Designing a minibinder against a bacterial VRR-NUC domain-containing protein

A tryptophan in a loop is the most distinctive residue of this site on the target, a bacterial VRR-NUC domain-containing protein. Nearby, helices present a proline, several glutamates and a stretch of leucine, isoleucine and valine side chains.

The target sequence: MRNFRLDDESGHQEALFEWAQYQLWHMPELEYMFHVPNGGKRDKATAVALKRQGVKAGVPDIVLPVPRDGYHGLYIELKAGKNKPTQNQKRWLKFLQEEGYYTAVCYGWQEAAKLIETYLLKTEIDAVIAELHKMEAEE

The starting minibinder, 73 residues long: MKYILRPVDSETGKEIIKTPEFKELREEFLEEAEKNGVKKMLFPLITKDGILYVLIFYIFSGEVYVRIFRIEN

The predicted pose of the binder on its target:
Amino acid sequence: MRNFRLDDESGHQEALFEWAQYQLWHMPELEYMFHVPNGGKRDKATAVALKRQGVKAGVPDIVLPVPRDGYHGLYIELKAGKNKPTQNQKRWLKFLQEEGYYTAVCYGWQEAAKLIETYLLKTEIDAVIAELHKMEAEE
Amino acid sequence: MKYILRPVDSETGKEIIKTPEFKELREEFLEEAEKNGVKKMLFPLITKDGILYVLIFYIFSGEVYVRIFRIEN
């Protein structure tokens, strides 16, 4: 992996999506994971235009629109260091959770990667373990 | 007895998919998908080094994929 600036959220964001590229061979669902660019520094005319086009403060940074375990998809707010979610971010996370999405705040790209892997693979892993126990009991 | 499943890394995955044993299992899955509409199948695979893997073949967006886990006790 390349060196990333991990002292801010943008470096963690880049590291996470580079990690995802290396995982596509066995987690092809990650091709459909995307970043919501609803923040960042922009001139005022651009910010007004994007707001009129539906950009909203507080939408989580990362979306995986793949249902698992009864959830409709996964939303992650990615943080560097100990930055707390804003009130808008908390409002969005609460709404999404109530609507049946899996939501999380992850501190650093490695925590997010572990969560994503668990979200995508947990049901298959549990099913394989159950099958192995059945085979063990028959012997 | 507690089983631990660990996804293989990409280098290990590349080595497994080159084996004749993998190719035979892939063909078995494709045959079952064609004949019976099977969307997912699980196969054990033991390499000549004695390492046990589980292969899960599945269809995603009309394409065939595999997940490979190493099994540990």

All structures and binding outcomes here are computed predictions, and none comes from an experiment. Each trial makes substitutions in the working design, the best binder so far, and is compared with it.

Trial 1 changes lysine 40 to glutamine and isoleucine 71 to serine, and predicted binding is about the same. The salt bridge from position 40 to target Glu124 disappears, as does the packing of position 71 against target Leu132. Other contacts shift, with binder Val54 now reaching Leu132, which may offset the losses. Neither substitution is kept.

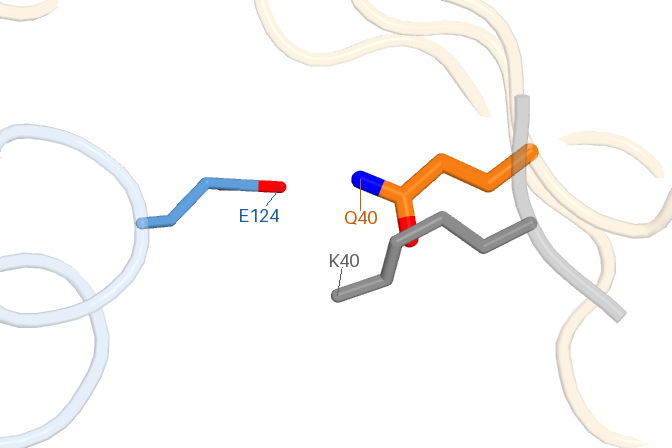
Lysine 40 to glutamine beside target Glu124, with the old side chain in gray, the new one in orange and target residues in blue. In every panel, a dashed line is a polar contact in that particular model; some don't hold up in repeat predictions, and the text doesn't count them.

Trial 2, tyrosine 3 to phenylalanine with lysine 40 to phenylalanine, is predicted to weaken binding. Binder Tyr3 lies in a loop against target Leu132 and His133, and Lys40 supplies the salt bridge. The variant cannot be placed reliably on the target, so its contacts are unknown and neither change can be singled out.

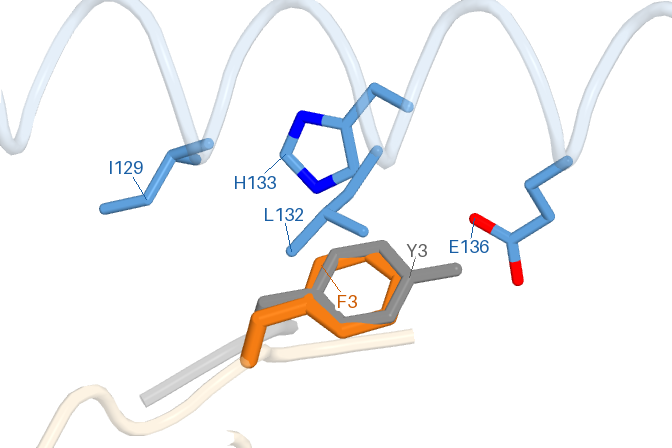
Tyrosine 3 to phenylalanine, with target Ile129, Leu132, His133 and Glu136.

In trial 3, changing leucine 5 to asparagine and serine 10 to aspartate is predicted to impair binding. Leu5, on the binder's first strand, nestles against target Ile125, Val128 and Ile129, while Ser10, on its first helix, touches target Trp25. The new arrangement is uncertain, but an amide and a carboxylate are both costly to strip of water and plausibly suit these nonpolar partners poorly.

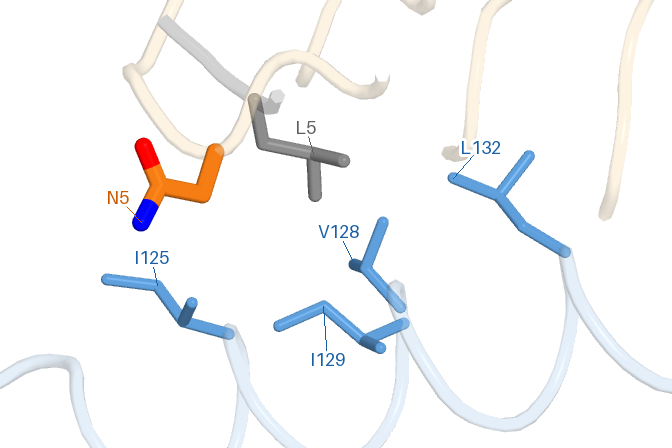
Leucine 5 to asparagine among target Ile125, Val128, Ile129 and Leu132.

Trial 4 changes isoleucine 71 to threonine and leaves predicted binding essentially unchanged. The smaller side chain on the fourth strand lets go of target Leu132, and binder Val54 again picks up that contact. Ile71 therefore appears dispensable, though it stays in the working design.

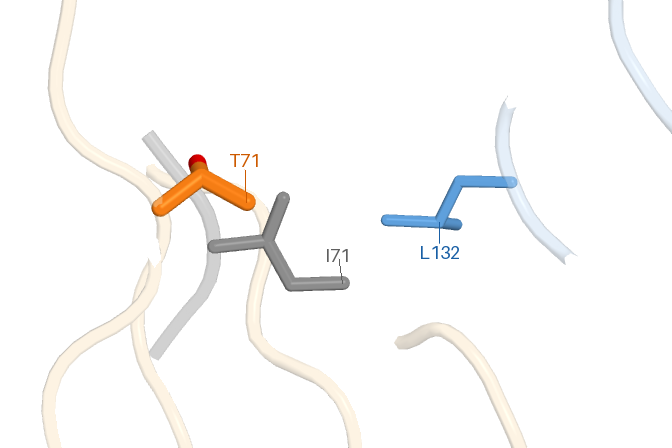
Isoleucine 71 to threonine near target Leu132.

With leucine 5 to lysine and leucine 42 to aspartate, the binder of trial 5 is predicted to bind far more weakly. Both leucines rest against target Val128. No dependable model of the new complex emerges, but burying two charged groups against a hydrophobic helix face is a likely cause.

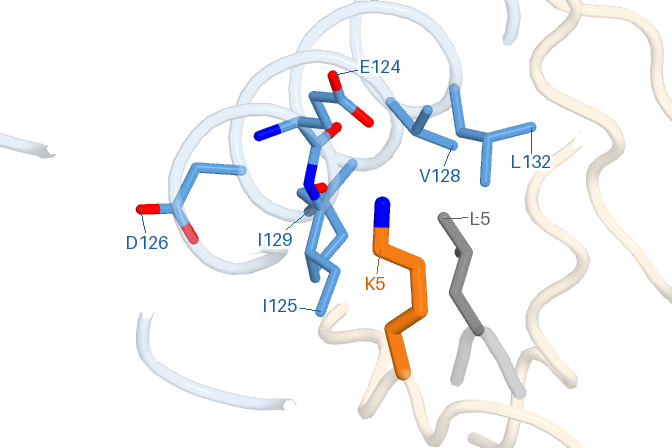
Leucine 5 to lysine, with target residues including Ile125, Val128 and Ile129.

Trial 6 combines leucine 5 to asparagine with phenylalanine 69 to methionine and is predicted to diminish binding. In the working design, Phe69 contacts target Leu121 and Ile125; the variant's contacts are unresolved. Every variant lacking Leu5 fares worse, which suggests that this leucine matters, although it is never replaced alone.

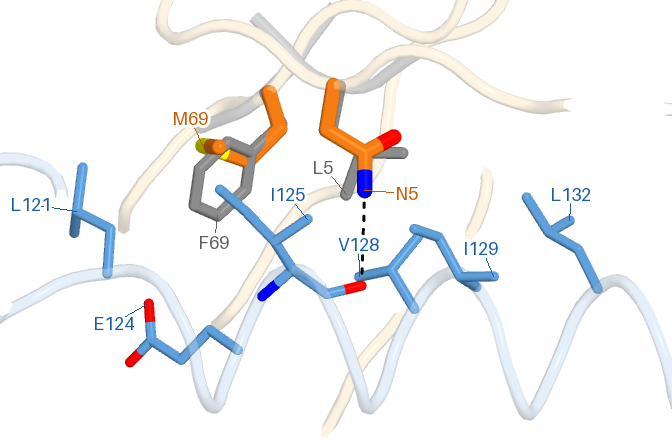
Leucine 5 to asparagine and phenylalanine 69 to methionine, with target residues including Leu121, Ile125 and Val128.

Phenylalanine 60 to leucine, in trial 7, makes little difference to predicted binding. The ring, on the binder's third strand, covers target Pro28, Glu29 and Tyr32, whereas leucine makes no lasting contact. A visible contact can apparently contribute little. The working design keeps Phe60.

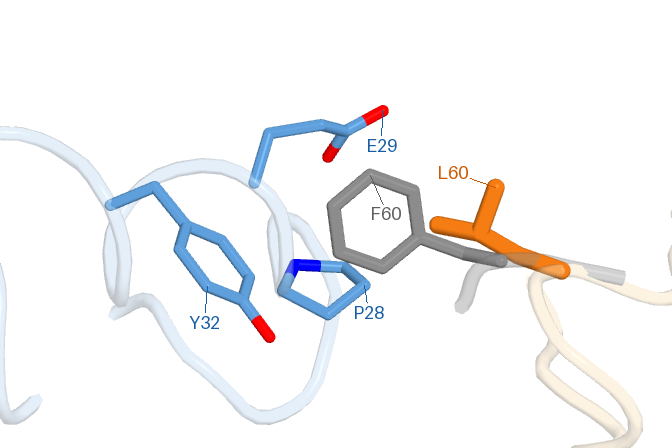
Phenylalanine 60 to leucine beside target Pro28, Glu29 and Tyr32.

Trial 8 changes leucine 52 to glutamate and arginine 67 to proline, and the pair is predicted to weaken binding. Binder Leu52 has no stable contact with the target. Arg67, on the fourth strand, forms a hydrogen bond to the backbone of target His26, lies against Leu121, and makes salt bridges with Glu29 and Glu124. Proline cannot supply those polar interactions and tends to disrupt strands, so it is the likelier cause, but the variant's placement is uncertain and the glutamate may contribute.

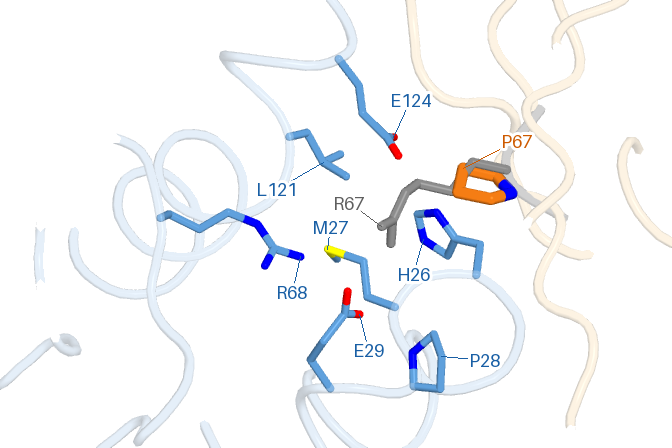
Arginine 67 to proline, with the variant overlaid on the earlier design's pose, near target residues including His26, Glu29 and Glu124.

In trial 9, phenylalanine 60 to tyrosine leaves predicted binding about level and is not adopted. The new ring still meets target Pro28 and Glu29 but no longer Tyr32, and the added hydroxyl brings no evident benefit.

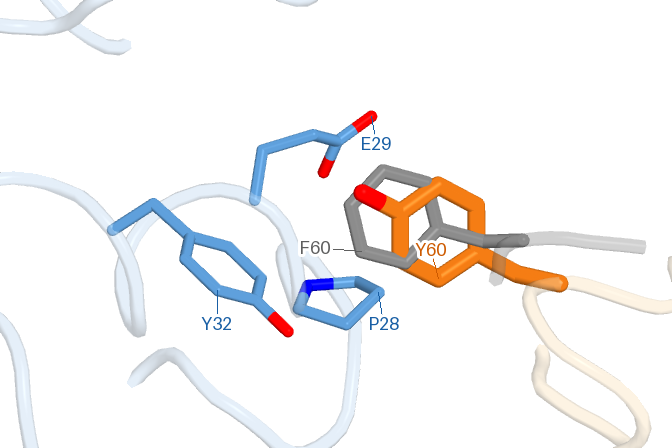
Phenylalanine 60 to tyrosine, with target Pro28, Glu29 and Tyr32.

Trial 10 changes methionine 1 to glutamine, with no appreciable effect on predicted binding. The hydrogen bond to target His133 survives, as it uses the binder's backbone. Glutamine also touches target Glu136, seemingly to little advantage, and Met1 stays.

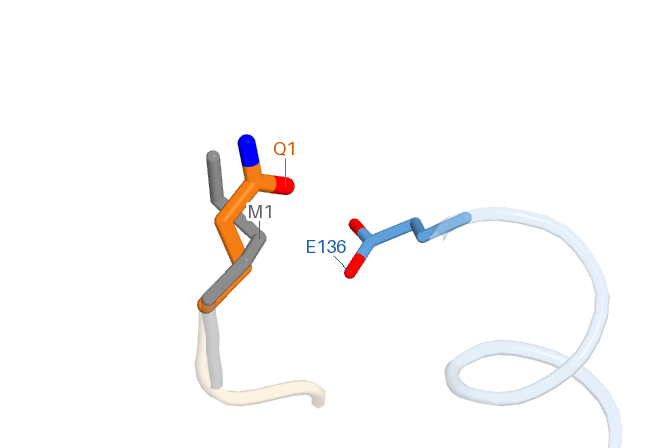
Methionine 1 to glutamine near target Glu136.

Trial 11, lysine 40 to leucine with phenylalanine 60 to tryptophan, is predicted to impair binding. It removes the charge that pairs with target Glu124 and enlarges the ring beside target Pro28. Crowding by tryptophan is one possibility, but there is no trustworthy structure to check it against.

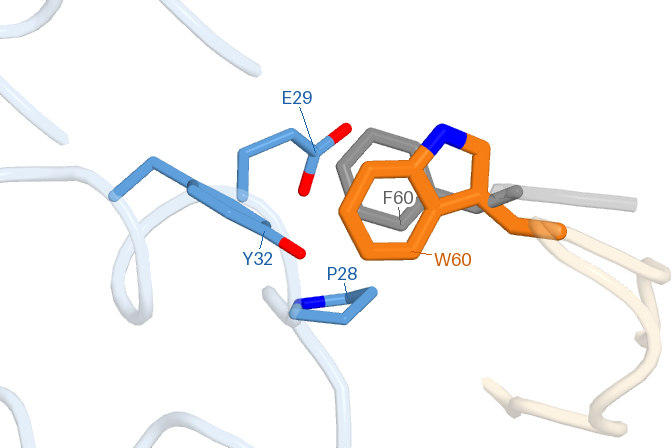
Phenylalanine 60 to tryptophan beside target Pro28, Glu29 and Tyr32.

In trial 12, a binder carrying valine 54 to lysine and phenylalanine 60 to tryptophan is predicted to bind more weakly. Val54, on the third strand, sits against target Val128, where a charge is probably unwelcome. The new contacts cannot be assigned, and since this variant shares Trp60 with the previous one, either substitution could be responsible.

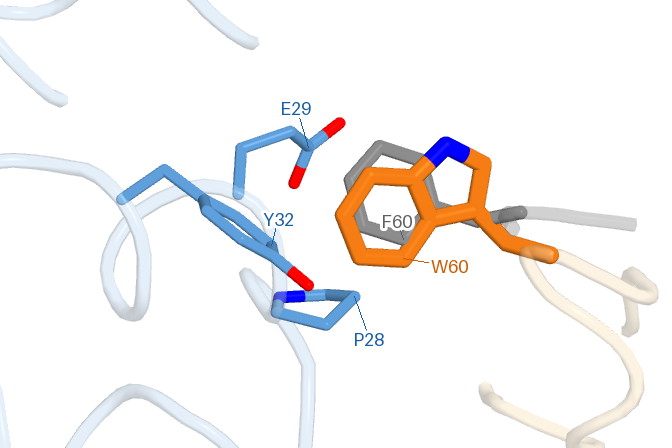
Target Pro28, Glu29 and Tyr32 around the substitution of phenylalanine 60 to tryptophan.

Trial 13 introduces tyrosine 3 to arginine and proline 7 to valine, which together are predicted to diminish binding. Binder Pro7 only grazes target His26, Glu117 and Leu121. Losing the Tyr3 ring from target Leu132 and His133 may matter, as may losing proline's rigidity, but the variant has no well-defined bound position.

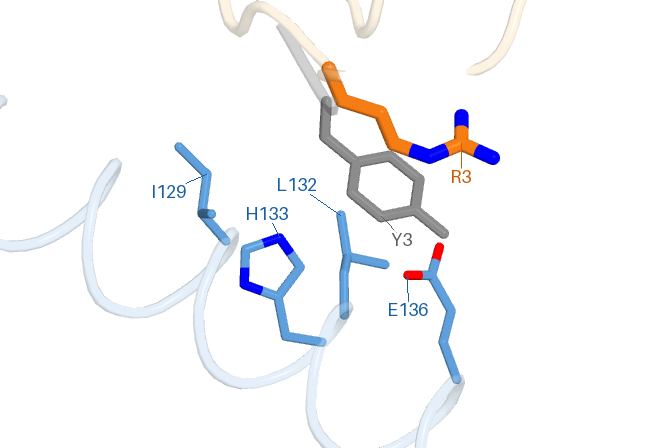
Tyrosine 3 to arginine, with target Ile129, Leu132, His133 and Glu136.

Trial 14 changes serine 10 to leucine and tyrosine 58 to arginine and is predicted to strengthen binding. Leucine keeps the contact with target Trp25 and offers its indole ring more nonpolar surface than serine does. Position 58, on the third strand, trades packing against target Pro28 for a salt bridge with Glu29, though it comes near the like charge of target Arg68. Either change could explain the gain, and both enter the working design.

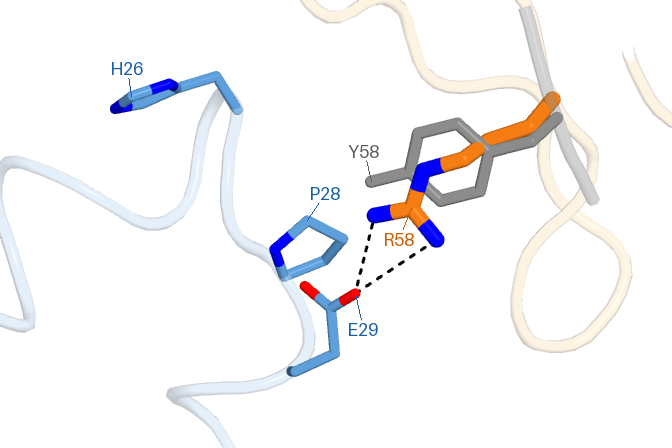
Tyrosine 58 to arginine beside target His26, Pro28 and Glu29.

Trial 15, tyrosine 3 to glutamate with valine 8 to tyrosine, is predicted to weaken binding. Position 3 leaves target Leu132 and His133, while position 8 goes from brushing target Trp25 to lying against Glu117. The binder's N-terminal segment seems to slip: its Ile4 moves onto the hydrophobic helix face, Leu5 loses target Ile125 and Val128, and Met1 loses its hydrogen bond. Tyr3 may help hold this segment in place.

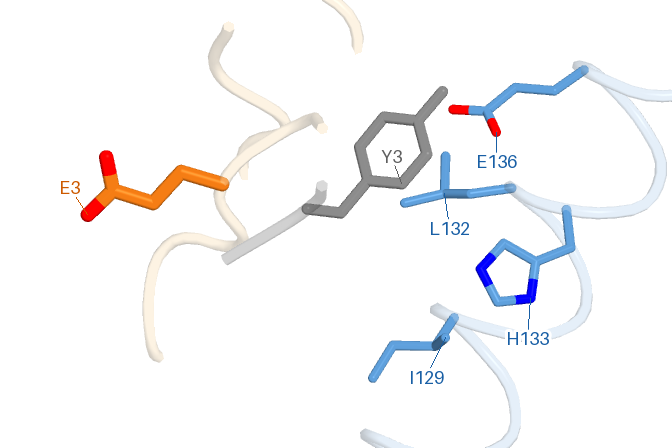
Tyrosine 3 to glutamate near target Ile129, Leu132, His133 and Glu136.

In trial 16, isoleucine 17 to methionine and isoleucine 56 to valine are predicted to boost binding greatly. Ile17, on the binder's first helix, has no regular contact with the target, but the longer, flexible methionine reaches target Trp25. The smaller Val56 keeps the third strand against target Glu124. Binder Pro7, Leu42 and Val54 also gain contacts with target Glu117, Glu131 and Leu132, respectively. Fuller burial of the tryptophan, closer seating of the sheet, or both may be at work. Both substitutions are carried forward.

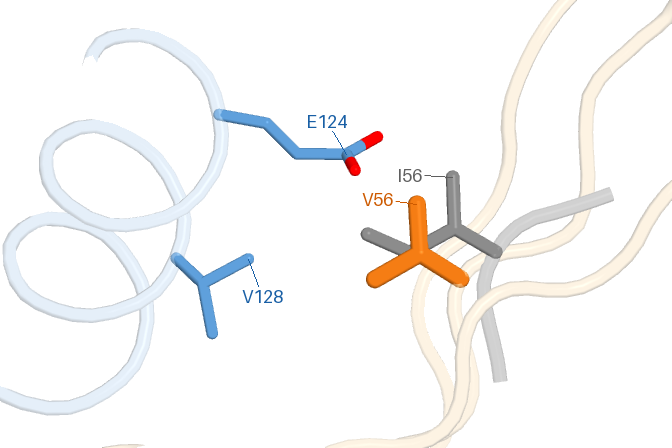
Isoleucine 56 to valine, with target Glu124 and Val128.

Trial 17 changes tyrosine 65 to lysine, and predicted binding holds roughly steady. Both side chains reach from the fourth strand to target Pro28, with lysine's methylene groups presumably standing in for the ring. Tyr65 is retained.

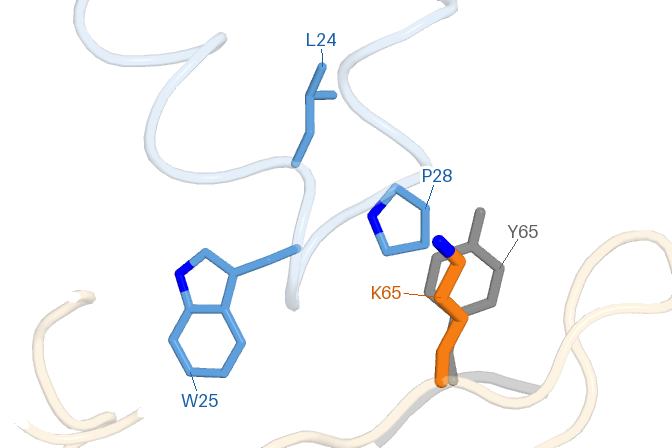
Tyrosine 65 to lysine near target Leu24, Trp25 and Pro28.

Trial 18, arginine 58 to phenylalanine, is predicted to improve binding and is kept. The arginine, which by now pairs with target Glu124, gives way to a ring against target Pro28, the contact that the original tyrosine makes. Nonpolar packing seems worth more here than a salt bridge. This hints that Leu10 drives the gain in trial 14, although no variant isolates it.

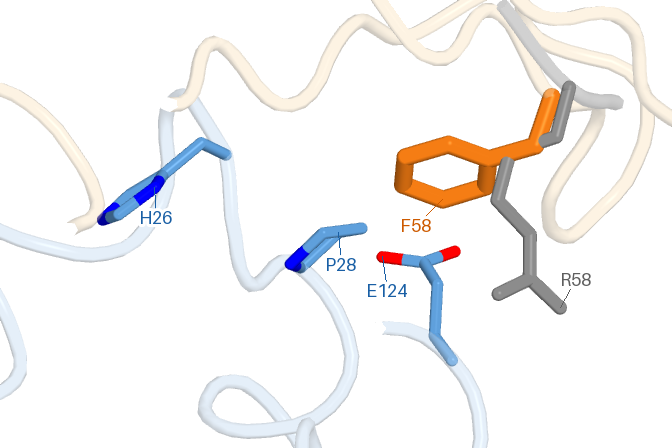
Arginine 58 to phenylalanine beside target His26, Pro28 and Glu124.

The best design overall comes from trial 18 and is predicted to bind far more tightly than the starting binder. Its net substitutions are serine 10 to leucine, isoleucine 17 to methionine, isoleucine 56 to valine and tyrosine 58 to phenylalanine.

Its sequence: MKYILRPVDLETGKEIMKTPEFKELREEFLEEAEKNGVKKMLFPLITKDGILYVLVFFIFSGEVYVRIFRIEN

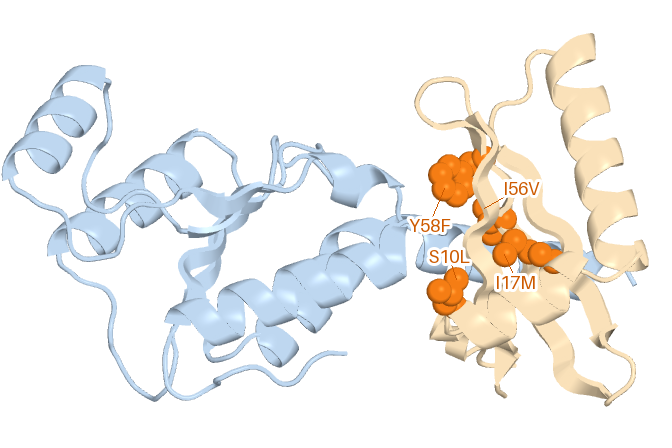
The whole final complex, with the target in pale blue, the binder in pale orange and the side chains that differ from the start as orange spheres.

The predictions favor a binder that covers two nonpolar regions of this target. Around target Trp25 and Pro28, they favor hydrophobic side chains with enough reach at binder positions 10 and 17, and phenylalanine at 58. Along the target helix from Ile125 to Leu132, they favor keeping binder Tyr3 and the aliphatic Leu5, Leu42 and Val54. Between these regions, binder Arg67 links target His26, Glu29 and Glu124, with the compact Val56 and the positive Lys40 also meeting Glu124. Binder positions 1, 65 and 71 tolerate the polar replacements tried, and position 60 accepts leucine or tyrosine. With the caution that the evidence comes from paired substitutions, the predictions argue against charged or strongly polar residues at 3, 5, 42 and 54, proline at 67, hydrophobic residues at 40 and tryptophan at 60.